# Reading mutations in a nanobody against an Agathobaculum DUF1492 protein

The target, a DUF1492 domain-containing protein from Agathobaculum: MTEVIMSKEELEHLRSLNRELEHDLRRLHELESAVSGRTSSISGLPHIGVLQDNVSLYISIIDELKRVIMDRVLESILEYAKLNAFINGIEDPLLRQILLYRYVDDLQWRQIAAQVGGDNTASSVRKIAERYLKTLPQGTAQKT

The starting binder, a 112-residue nanobody (VHH): EVQLVESGGGLVQAGGSLRLSCVASGITFSRFFNAWYRQPPGNERDWVATIIREYTFSADSVKGRFTVSRDNAKNTLYLQMNSLEPEDTATYYCWDKKAFIWGQGTLVTVSS

Modelled complex:
Amino acid sequence: MTEVIMSKEELEHLRSLNRELEHDLRRLHELESAVSGRTSSISGLPHIGVLQDNVSLYISIIDELKRVIMDRVLESILEYAKLNAFINGIEDPLLRQILLYRYVDDLQWRQIAAQVGGDNTASSVRKIAERYLKTLPQGTAQKT
Amino acid sequence: EVQLVESGGGLVQAGGSLRLSCVASGITFSRFFNAWYRQPPGNERDWVATIIREYTFSADSVKGRFTVSRDNAKNTLYLQMNSLEPEDTATYYCWDKKAFIWGQGTLVTVSS
Repeated sequence: MTEVIMSKEELEHLRSLNRELEHDLRRLHELESAVSGRTSSISGLPHIGVLQDNVSLYISIIDELKRVIMDRVLESILEYAKLNAFINGIEDPLLRQILLYRYVDDLQWRQIAAQVGGDNTASSVRKIAERYLKTLPQGTAQKT
Repeated sequence: EVQLVESGGGLVQAGGSLRLSCVASGITFSRFFNAWYRQPPGNERDWVATIIREYTFSADSVKGRFTVSRDNAKNTLYLQMNSLEPEDTATYYCWDKKAFIWGQGTLVTVSS
């Protein structure tokens, strides 16, 4: 009775969420590096008020970005739990691996084929996945 | 075979500390998304802390008290828990995005 249903759109949403998370983490790293490079010891300038204003602005931007990242982390946690239940309902181990590589690891089909090995090609793993995805409901799961 | 094995749980008095470990076999933890969750008795599994690449994030309820870290050479995820409170009592689970599985859990009991 606890069958989990996911749509292709929900699976693609998880990929988008992962990409945005990676982008935000890179941006956070850039901003933190910029704050480190703005220490007064480098500039030598005595105008503390101006330095404090610029640092305060960067810290405010960093804090907001951390909140955005936290929201994406929390959403990812919920989506991974749903995906985990969905994947556990798939009996075919190859299909499970392909879907995980595609939607969790965001691999290209060529990379997935290399990972699963055997006689699989980019085309064969894509066809396996797409054939299964056609069996899923359109749009959001639990549409009444 | 991919497995995640948590350890380090036990009974501790409030204000105490514990360090949980999660050892992975069959996969490499490296730069991926790793997390700690906990399930208090009779409640839902709650997120505790996450490490992604070099960045760490934690739930507000444990911020400043719990620290997640990862040792890639030992393929081990850690959770350092300080200033423990009775509401931290739960079974703690390790999770790995790449393997997409849960460990068996380790019980932490914090007494008043």

The site is largely helical. The binder's CDR2 loop meets target L21, E22, L25, I69 and M70, its framework rests against target M70, V73, L74 and I77, and its CDR1 and CDR3 loops converge on target Y80. Numbering is sequential along each chain and follows no antibody scheme.

Every structure and every effect on binding here comes from computation, not experiment. Each step mutates the template, meaning the best design so far, and mutations always refer to binder residues.

## Step 1: R53W + F57E

Problem: Is predicted binding lost with R53W + F57E?

Solution: Yes, predicted binding declines sharply, and the starting design remains the template. There, binder R53 forms a salt bridge with target E22, and F57 lies against target I69 and M70. The variant cannot be placed reliably, but breaking a charge pair while bringing a carboxylate to a hydrophobic patch is plausibly costly.

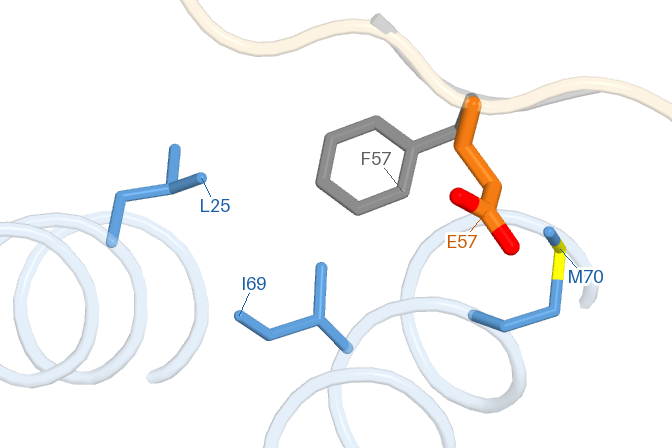
F57E near target L25, I69 and M70, with the variant laid onto the template's pose, the old side chain gray, the new one orange and target residues blue. Here and below, any dashes link polar atoms that lie close in one sampled model; a bond that most other predictions lack is treated as absent in the text.

## Step 2: R53N + S58W + W95F

Problem: Is R53N + S58W + W95F a neutral change as far as modelled binding goes?

Solution: No, it is predicted to be detrimental, so the template stands. Asparagine lacks the charge that paired with target E22, and phenylalanine offers target Y80 a smaller ring. Binder S58 only grazed target M70. Without a dependable pose, the cause stays uncertain.

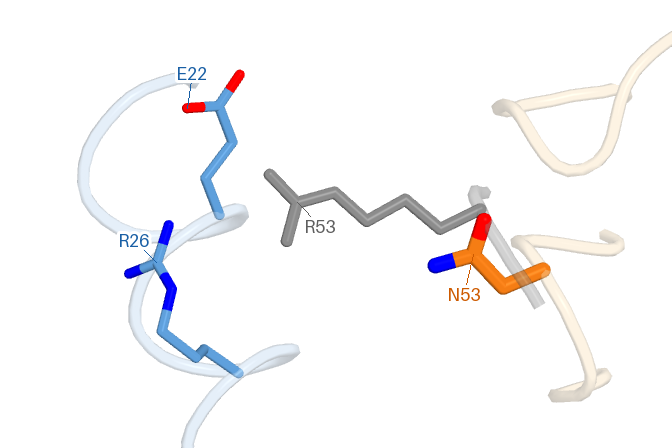
R53N beside target E22 and R26.

## Step 3: Y55L + F57Y

Problem: Does Y55L + F57Y impair predicted binding to the target?

Solution: Yes, predicted binding is impaired, and neither mutation is kept. Binder Y55 covered target L25, L28 and E32, while F57 met target I69 and M70. The new hydroxyl at 57 may suit that nonpolar patch poorly, though the variant's placement is unresolved.

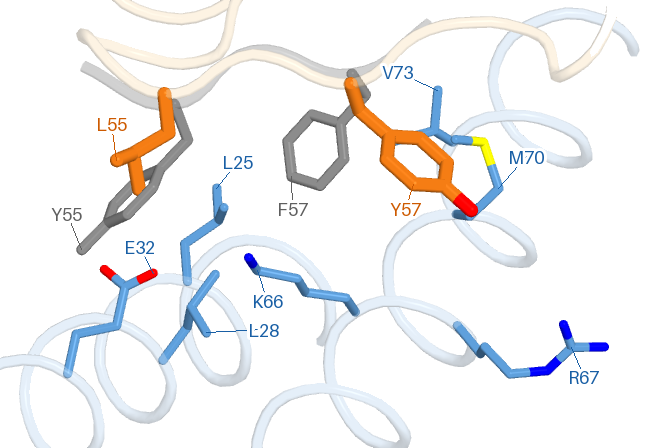
Y55L + F57Y laid onto the template's pose, with target L25, L28, E32, K66, R67, M70 and V73.

## Step 4: I52L + F57V + K97N

Problem: Is binding expected to be lost with I52L + F57V + K97N?

Solution: Yes, it declines in the model, leaving the template unchanged. Binder I52 touched target L21 and L25, F57 touched target I69 and M70, and K97 hydrogen-bonded to target Y80 and the V104 backbone. All these regions change at once, and no trustworthy pose shows which matters.

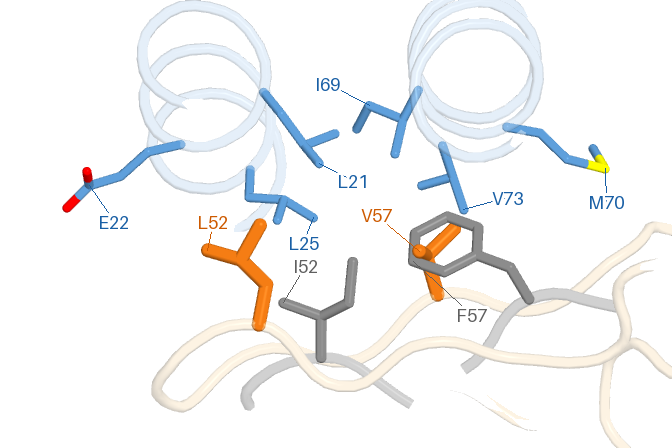
F57V + I52L among target L21, E22, L25, I69, M70 and V73.

## Step 5: R31P + K97V

Problem: Is R31P + K97V neutral for computed binding?

Solution: No, the computed effect is detrimental, and the pair is dropped. Binder R31 had no stable target contact, but proline could constrain CDR1. Valine's side chain cannot reproduce the hydrogen bonds from binder K97 to target Y80 and V104. Both explanations are tentative because the variant has no reliable pose.

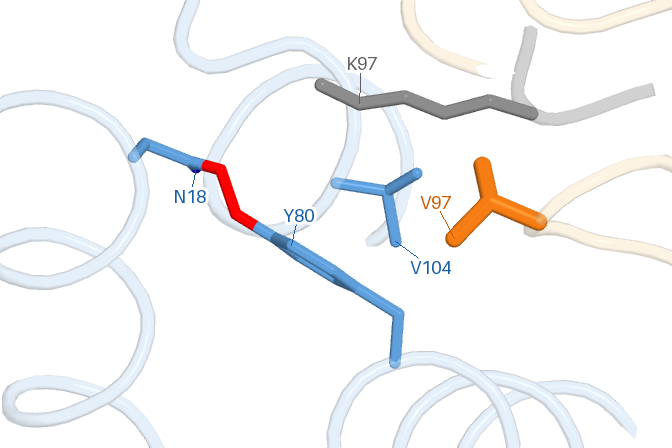
K97V near target N18, Y80 and V104.

## Step 6: I52V + R53N + F100E

Problem: Does I52V + R53N + F100E impair binding in the model?

Solution: Yes, modelled binding is impaired, so the template stays. Binder F100 sat among target Y80, L83, N84, L100 and V104, mostly nonpolar surroundings that probably disfavor glutamate. The other mutations shorten the side chain facing target L21 and L25 and remove the charge facing target E22. Where the variant sits is unclear.

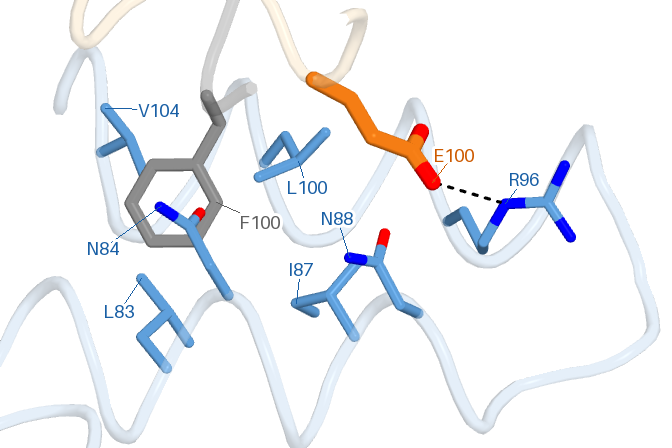
F100E with target L83, N84, I87, N88, R96, L100 and V104.

## Step 7: I52Y + K97P + F100N

Problem: Is predicted binding lost with I52Y + K97P + F100N?

Solution: No, predicted binding is roughly preserved, though the template is not replaced. The binder shifts: Y52 meets target E22 and L25, P97 touches target Y80 without lysine's hydrogen bonds, and N100 merely brushes target N84. Framework contacts with target L74 and I77 disappear, while binder F32 gains target Y80 and V104, perhaps compensating for the ring removed at 100.

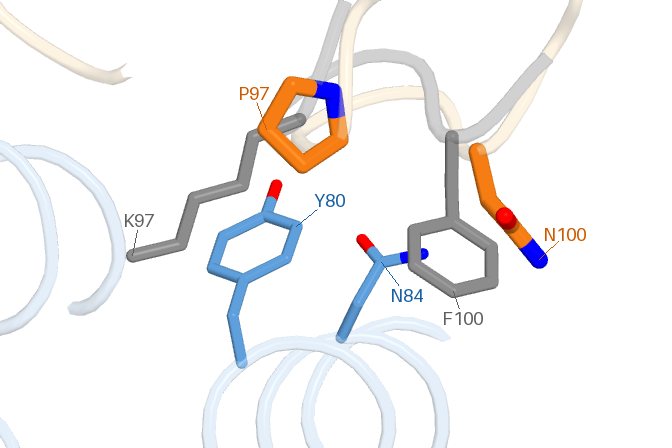
F100N + K97P beside target Y80 and N84, with the old binder laid onto the new pose.

## Step 8: F57L + W95S

Problem: Is F57L + W95S a neutral change for modelled binding?

Solution: No, it is predicted to be detrimental and is discarded. Serine removes the broad indole that lay against target Y80, and leucine replaces the ring at target I69 and M70. Lost hydrophobic surface is a reasonable guess, but no firm pose supports it.

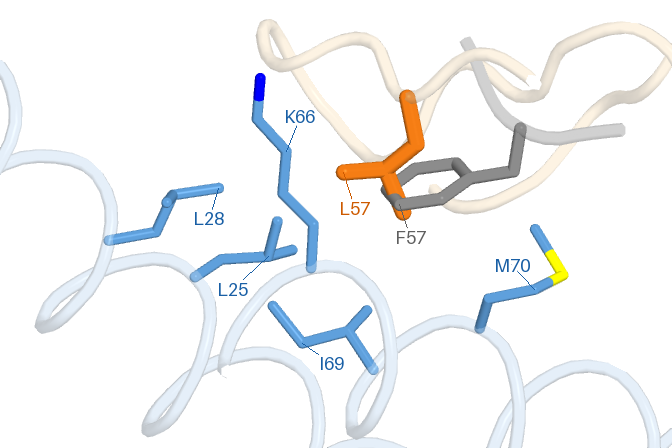
F57L near target L25, L28, K66, I69 and M70.

## Step 9: R31V + F33M + K97S

Problem: Does R31V + F33M + K97S impair predicted binding?

Solution: No, it greatly improves predicted binding, and this variant becomes the template. Unlike the arginine before it, binder V31 nestles against target D105 and forms a backbone hydrogen bond to it. Binder M33 and S97 both keep contact with target Y80, although lysine's hydrogen bonds are gone.

The binder also moves, giving up framework contacts with target L74 and I77. Binder T28 and S30 now hydrogen-bond to target Y101 and D105 respectively, and F32 meets target N18. Less bulk around target Y80 may let CDR1 settle in, but no single mutation can be credited.

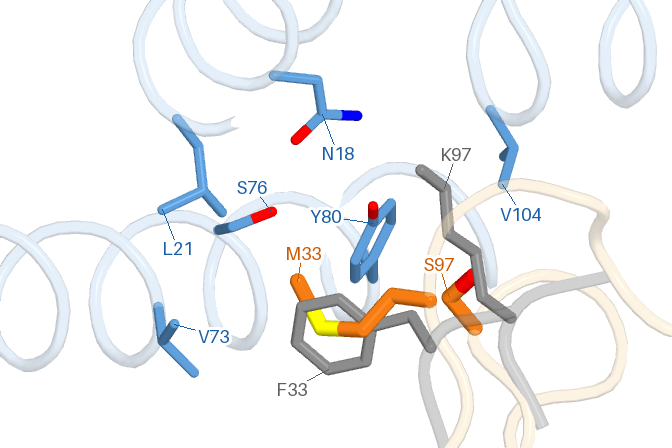
F33M + K97S among target N18, L21, V73, S76, Y80 and V104.

## Step 10: I27N + I52M + R53P

Problem: Is computed binding lost with I27N + I52M + R53P?

Solution: Yes, computed binding falls steeply, and the step 9 template stays. Binder I27 only skimmed target Q97 and L100, whereas I52 rested on target L21 and L25. Proline removes the salt bridge to target E22 and may distort CDR2, though the variant's pose is too uncertain to tell.

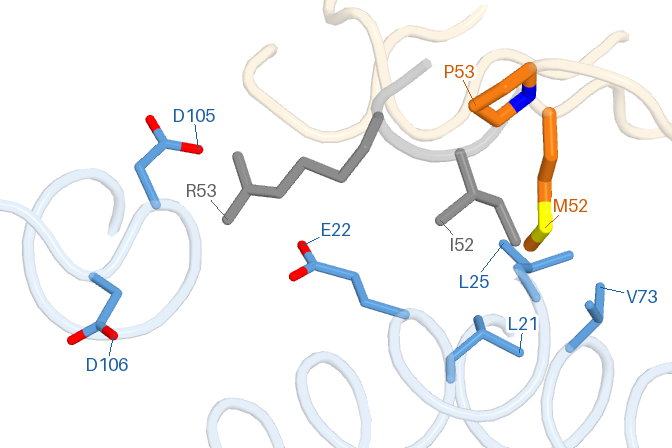
I52M + R53P with target L21, E22, L25, V73, D105 and D106.

## Step 11: R53N + Y55W + S97F

Problem: Is R53N + Y55W + S97F neutral as far as predicted binding goes?

Solution: No, it is strongly detrimental in the model and is not kept. The charge pairing with target E22 is removed again. Larger side chains at 55, beside target L25, R26 and H29, and at 97, beside target Y80, might crowd the interface. No convincing pose emerges to check this.

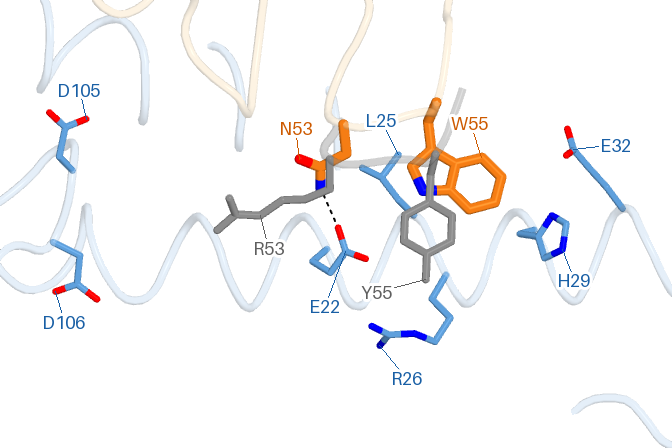
Y55W + R53N near target E22, L25, R26, H29, E32, D105 and D106.

## Step 12: F57L + S58Y

Problem: Does F57L + S58Y impair modelled binding to the target?

Solution: No, it improves modelled binding, and both mutations enter the template. Binder F57 pressed against target L25, M70 and V73, which L57 touches only lightly. Position 58 has no lasting contact before or after, so the contacts do not explain the gain. F57L also appeared in the setback of step 8, with a different partner and template.

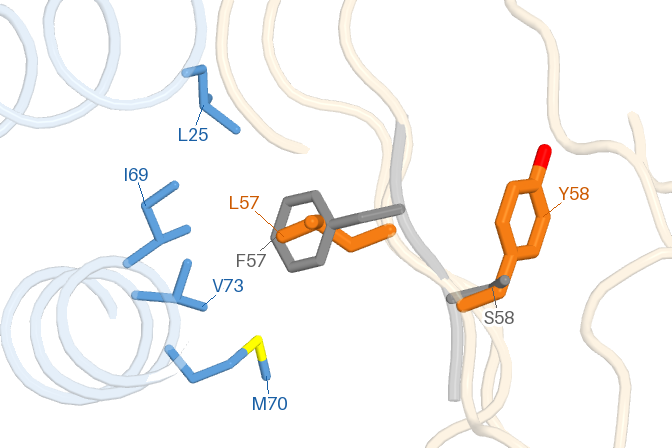
F57L + S58Y with target L25, I69, M70 and V73.

## Step 13: T28N + S30E + F100L

Problem: Is binding predicted to be lost with T28N + S30E + F100L?

Solution: Yes, a large decline is predicted, so the step 12 template stands. The hydrogen bond from binder S30 to target D105 disappears, as does V31's hold on that residue, possibly because glutamate repels the aspartate. Position 28 loses its faint contact with target Y101 and Q115. Binder L100 keeps target Y80 and N84 but trades target A81 for target L100.

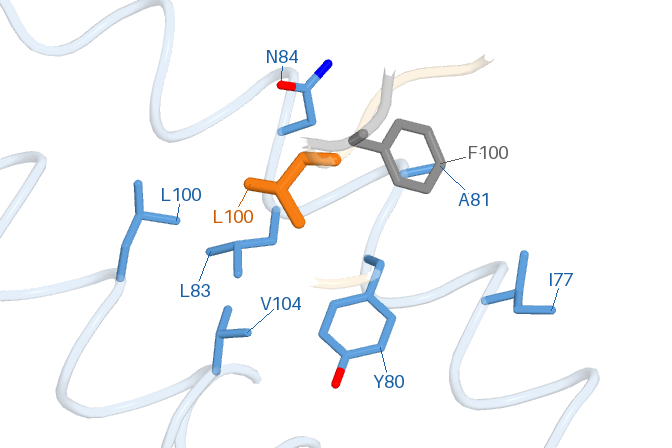
F100L among target I77, Y80, A81, L83, N84, L100 and V104.

## Step 14: F32Y + I52V + Y55L

Problem: Is F32Y + I52V + Y55L a neutral change for computed binding?

Solution: No, it is predicted to be highly detrimental and is dropped. Binder Y32 gains a hydrogen bond to the target N18 backbone, L55 keeps target L25, R26 and H29, and polar contacts form elsewhere. However, positions 32 and 52 both lose target L21. That hydrophobic packing may be worth more than the added bonds.

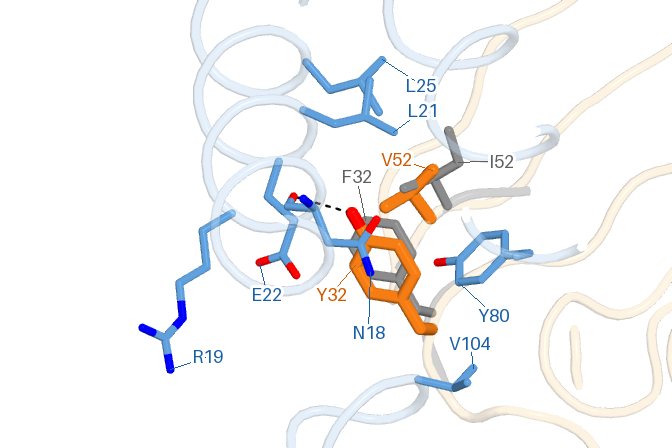
F32Y + I52V with target N18, R19, L21, E22, L25, Y80 and V104.

## Step 15: F29L + V31F + Y55L

Problem: Does F29L + V31F + Y55L impair predicted binding?

Solution: No, it improves predicted binding, and the variant becomes the template. Binder F31 keeps the backbone hydrogen bond to target D105 and extends its packing to target Y101, L107 and Q115, a plausible benefit of the larger ring. Position 29 still makes no consistent contact, and L55 retains tyrosine's partners. Binder E54 and K63 gain salt bridges to target R26 and E32 respectively.

Y55L is shared with step 14, so the accompanying mutations account for the opposite outcomes.

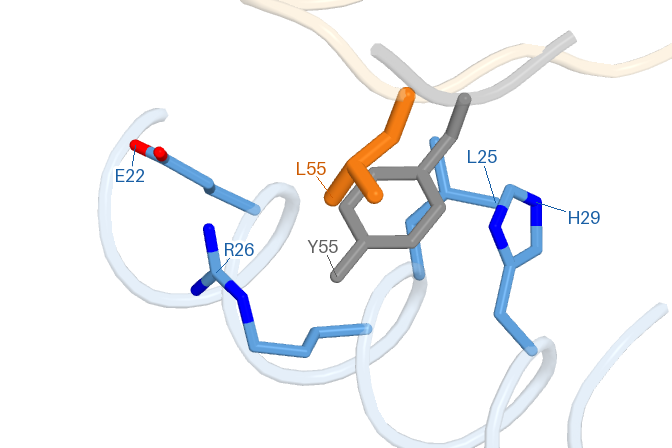
Y55L beside target E22, L25, R26 and H29.

## Step 16: I52L + L55F + S97R

Problem: Is modelled binding lost with I52L + L55F + S97R?

Solution: Yes, modelled binding drops sharply, and the step 15 template stays. Binder R97 adds hydrogen bonds to target N18 and the V104 backbone. Yet L52 loses target L21, F55 loses target R26, and M33 leaves target Y80. The salt bridges to target R26 and E32 also break, and these losses apparently outweigh the gains.

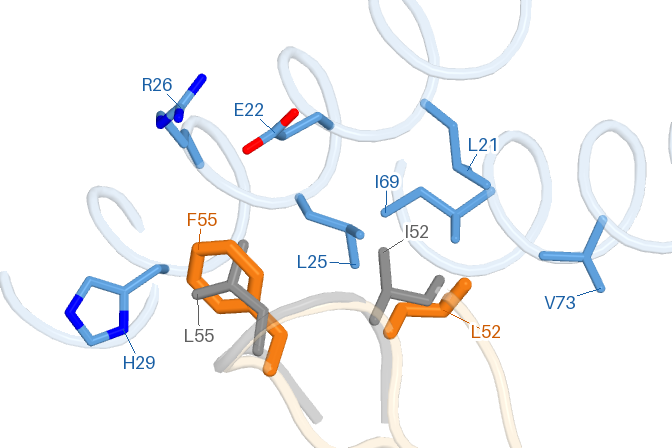
L55F + I52L with target L21, E22, L25, R26, H29, I69 and V73.

## Step 17: T56P + S97W + F100T

Problem: Is T56P + S97W + F100T neutral for predicted binding?

Solution: No, the predicted harm is large, and the template is unchanged. Binder P56 preserves a backbone hydrogen bond to target H29, and W97 reaches beyond target Y80 to L14, N18, S76 and V104. But T100 only grazes target N84, where phenylalanine covered target I77, Y80, A81 and N84, and binder M33 again leaves target Y80. The new contacts seem unable to replace that packing.

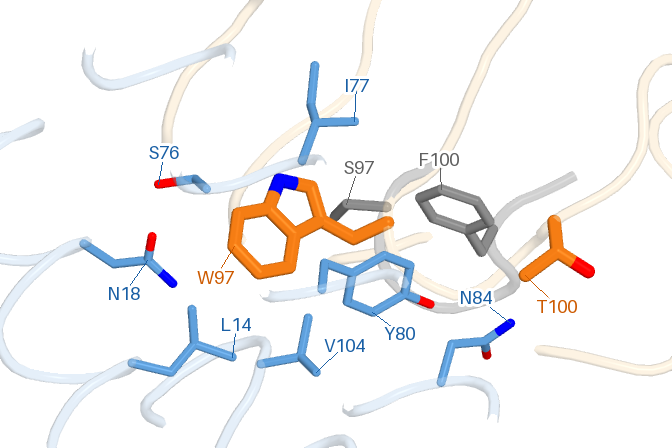
S97W + F100T among target L14, N18, S76, I77, Y80, N84 and V104.

## The resulting design

The best design comes from step 15 and is predicted to bind far better than the start. It carries F29L + R31F + F33M + Y55L + F57L + S58Y + K97S.

Its sequence: EVQLVESGGGLVQAGGSLRLSCVASGITLSFFMNAWYRQPPGNERDWVATIIRELTLYADSVKGRFTVSRDNAKNTLYLQMNSLEPEDTATYYCWDSKAFIWGQGTLVTVSS

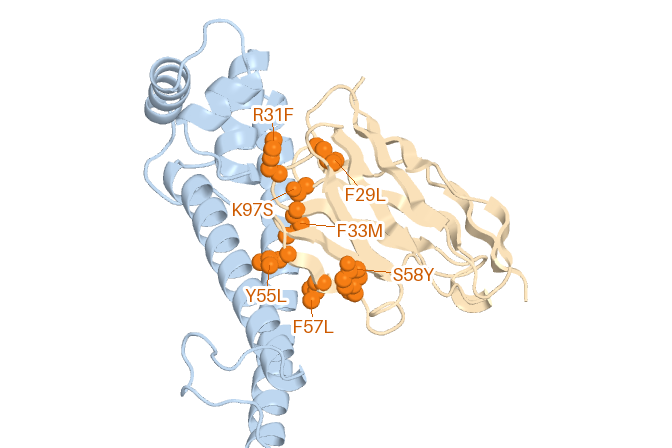
The whole final complex, with the target pale blue, the binder pale orange and side chains that differ from the start as orange spheres.

## What this target wants

Because mutations come in groups, preferences at single positions are inferences.

In CDR1, the predictions favor small hydrogen-bonding residues, T28 and S30, facing target Y101 and D105, with a hydrophobic side chain at 31, preferably phenylalanine. Around target Y80, they favor the binder's flexible M33, small S97 and aromatic W95 and F100.

In CDR2, they favor I52 against target L21 and L25, and positively charged R53 opposite target E22. Leucines suffice at 55 and 57 beside target L25, while binder E54 and framework K63 complement target R26 and E32.

The predictions argue against an acid at 30, bulky replacements for S97, and surrendering contact with target L21. Every variant lacking R53 fares worse, and replacing I52 or F100 is tolerated only in one shifted pose. Overall, the predictions favor extending the interface while preserving this central packing.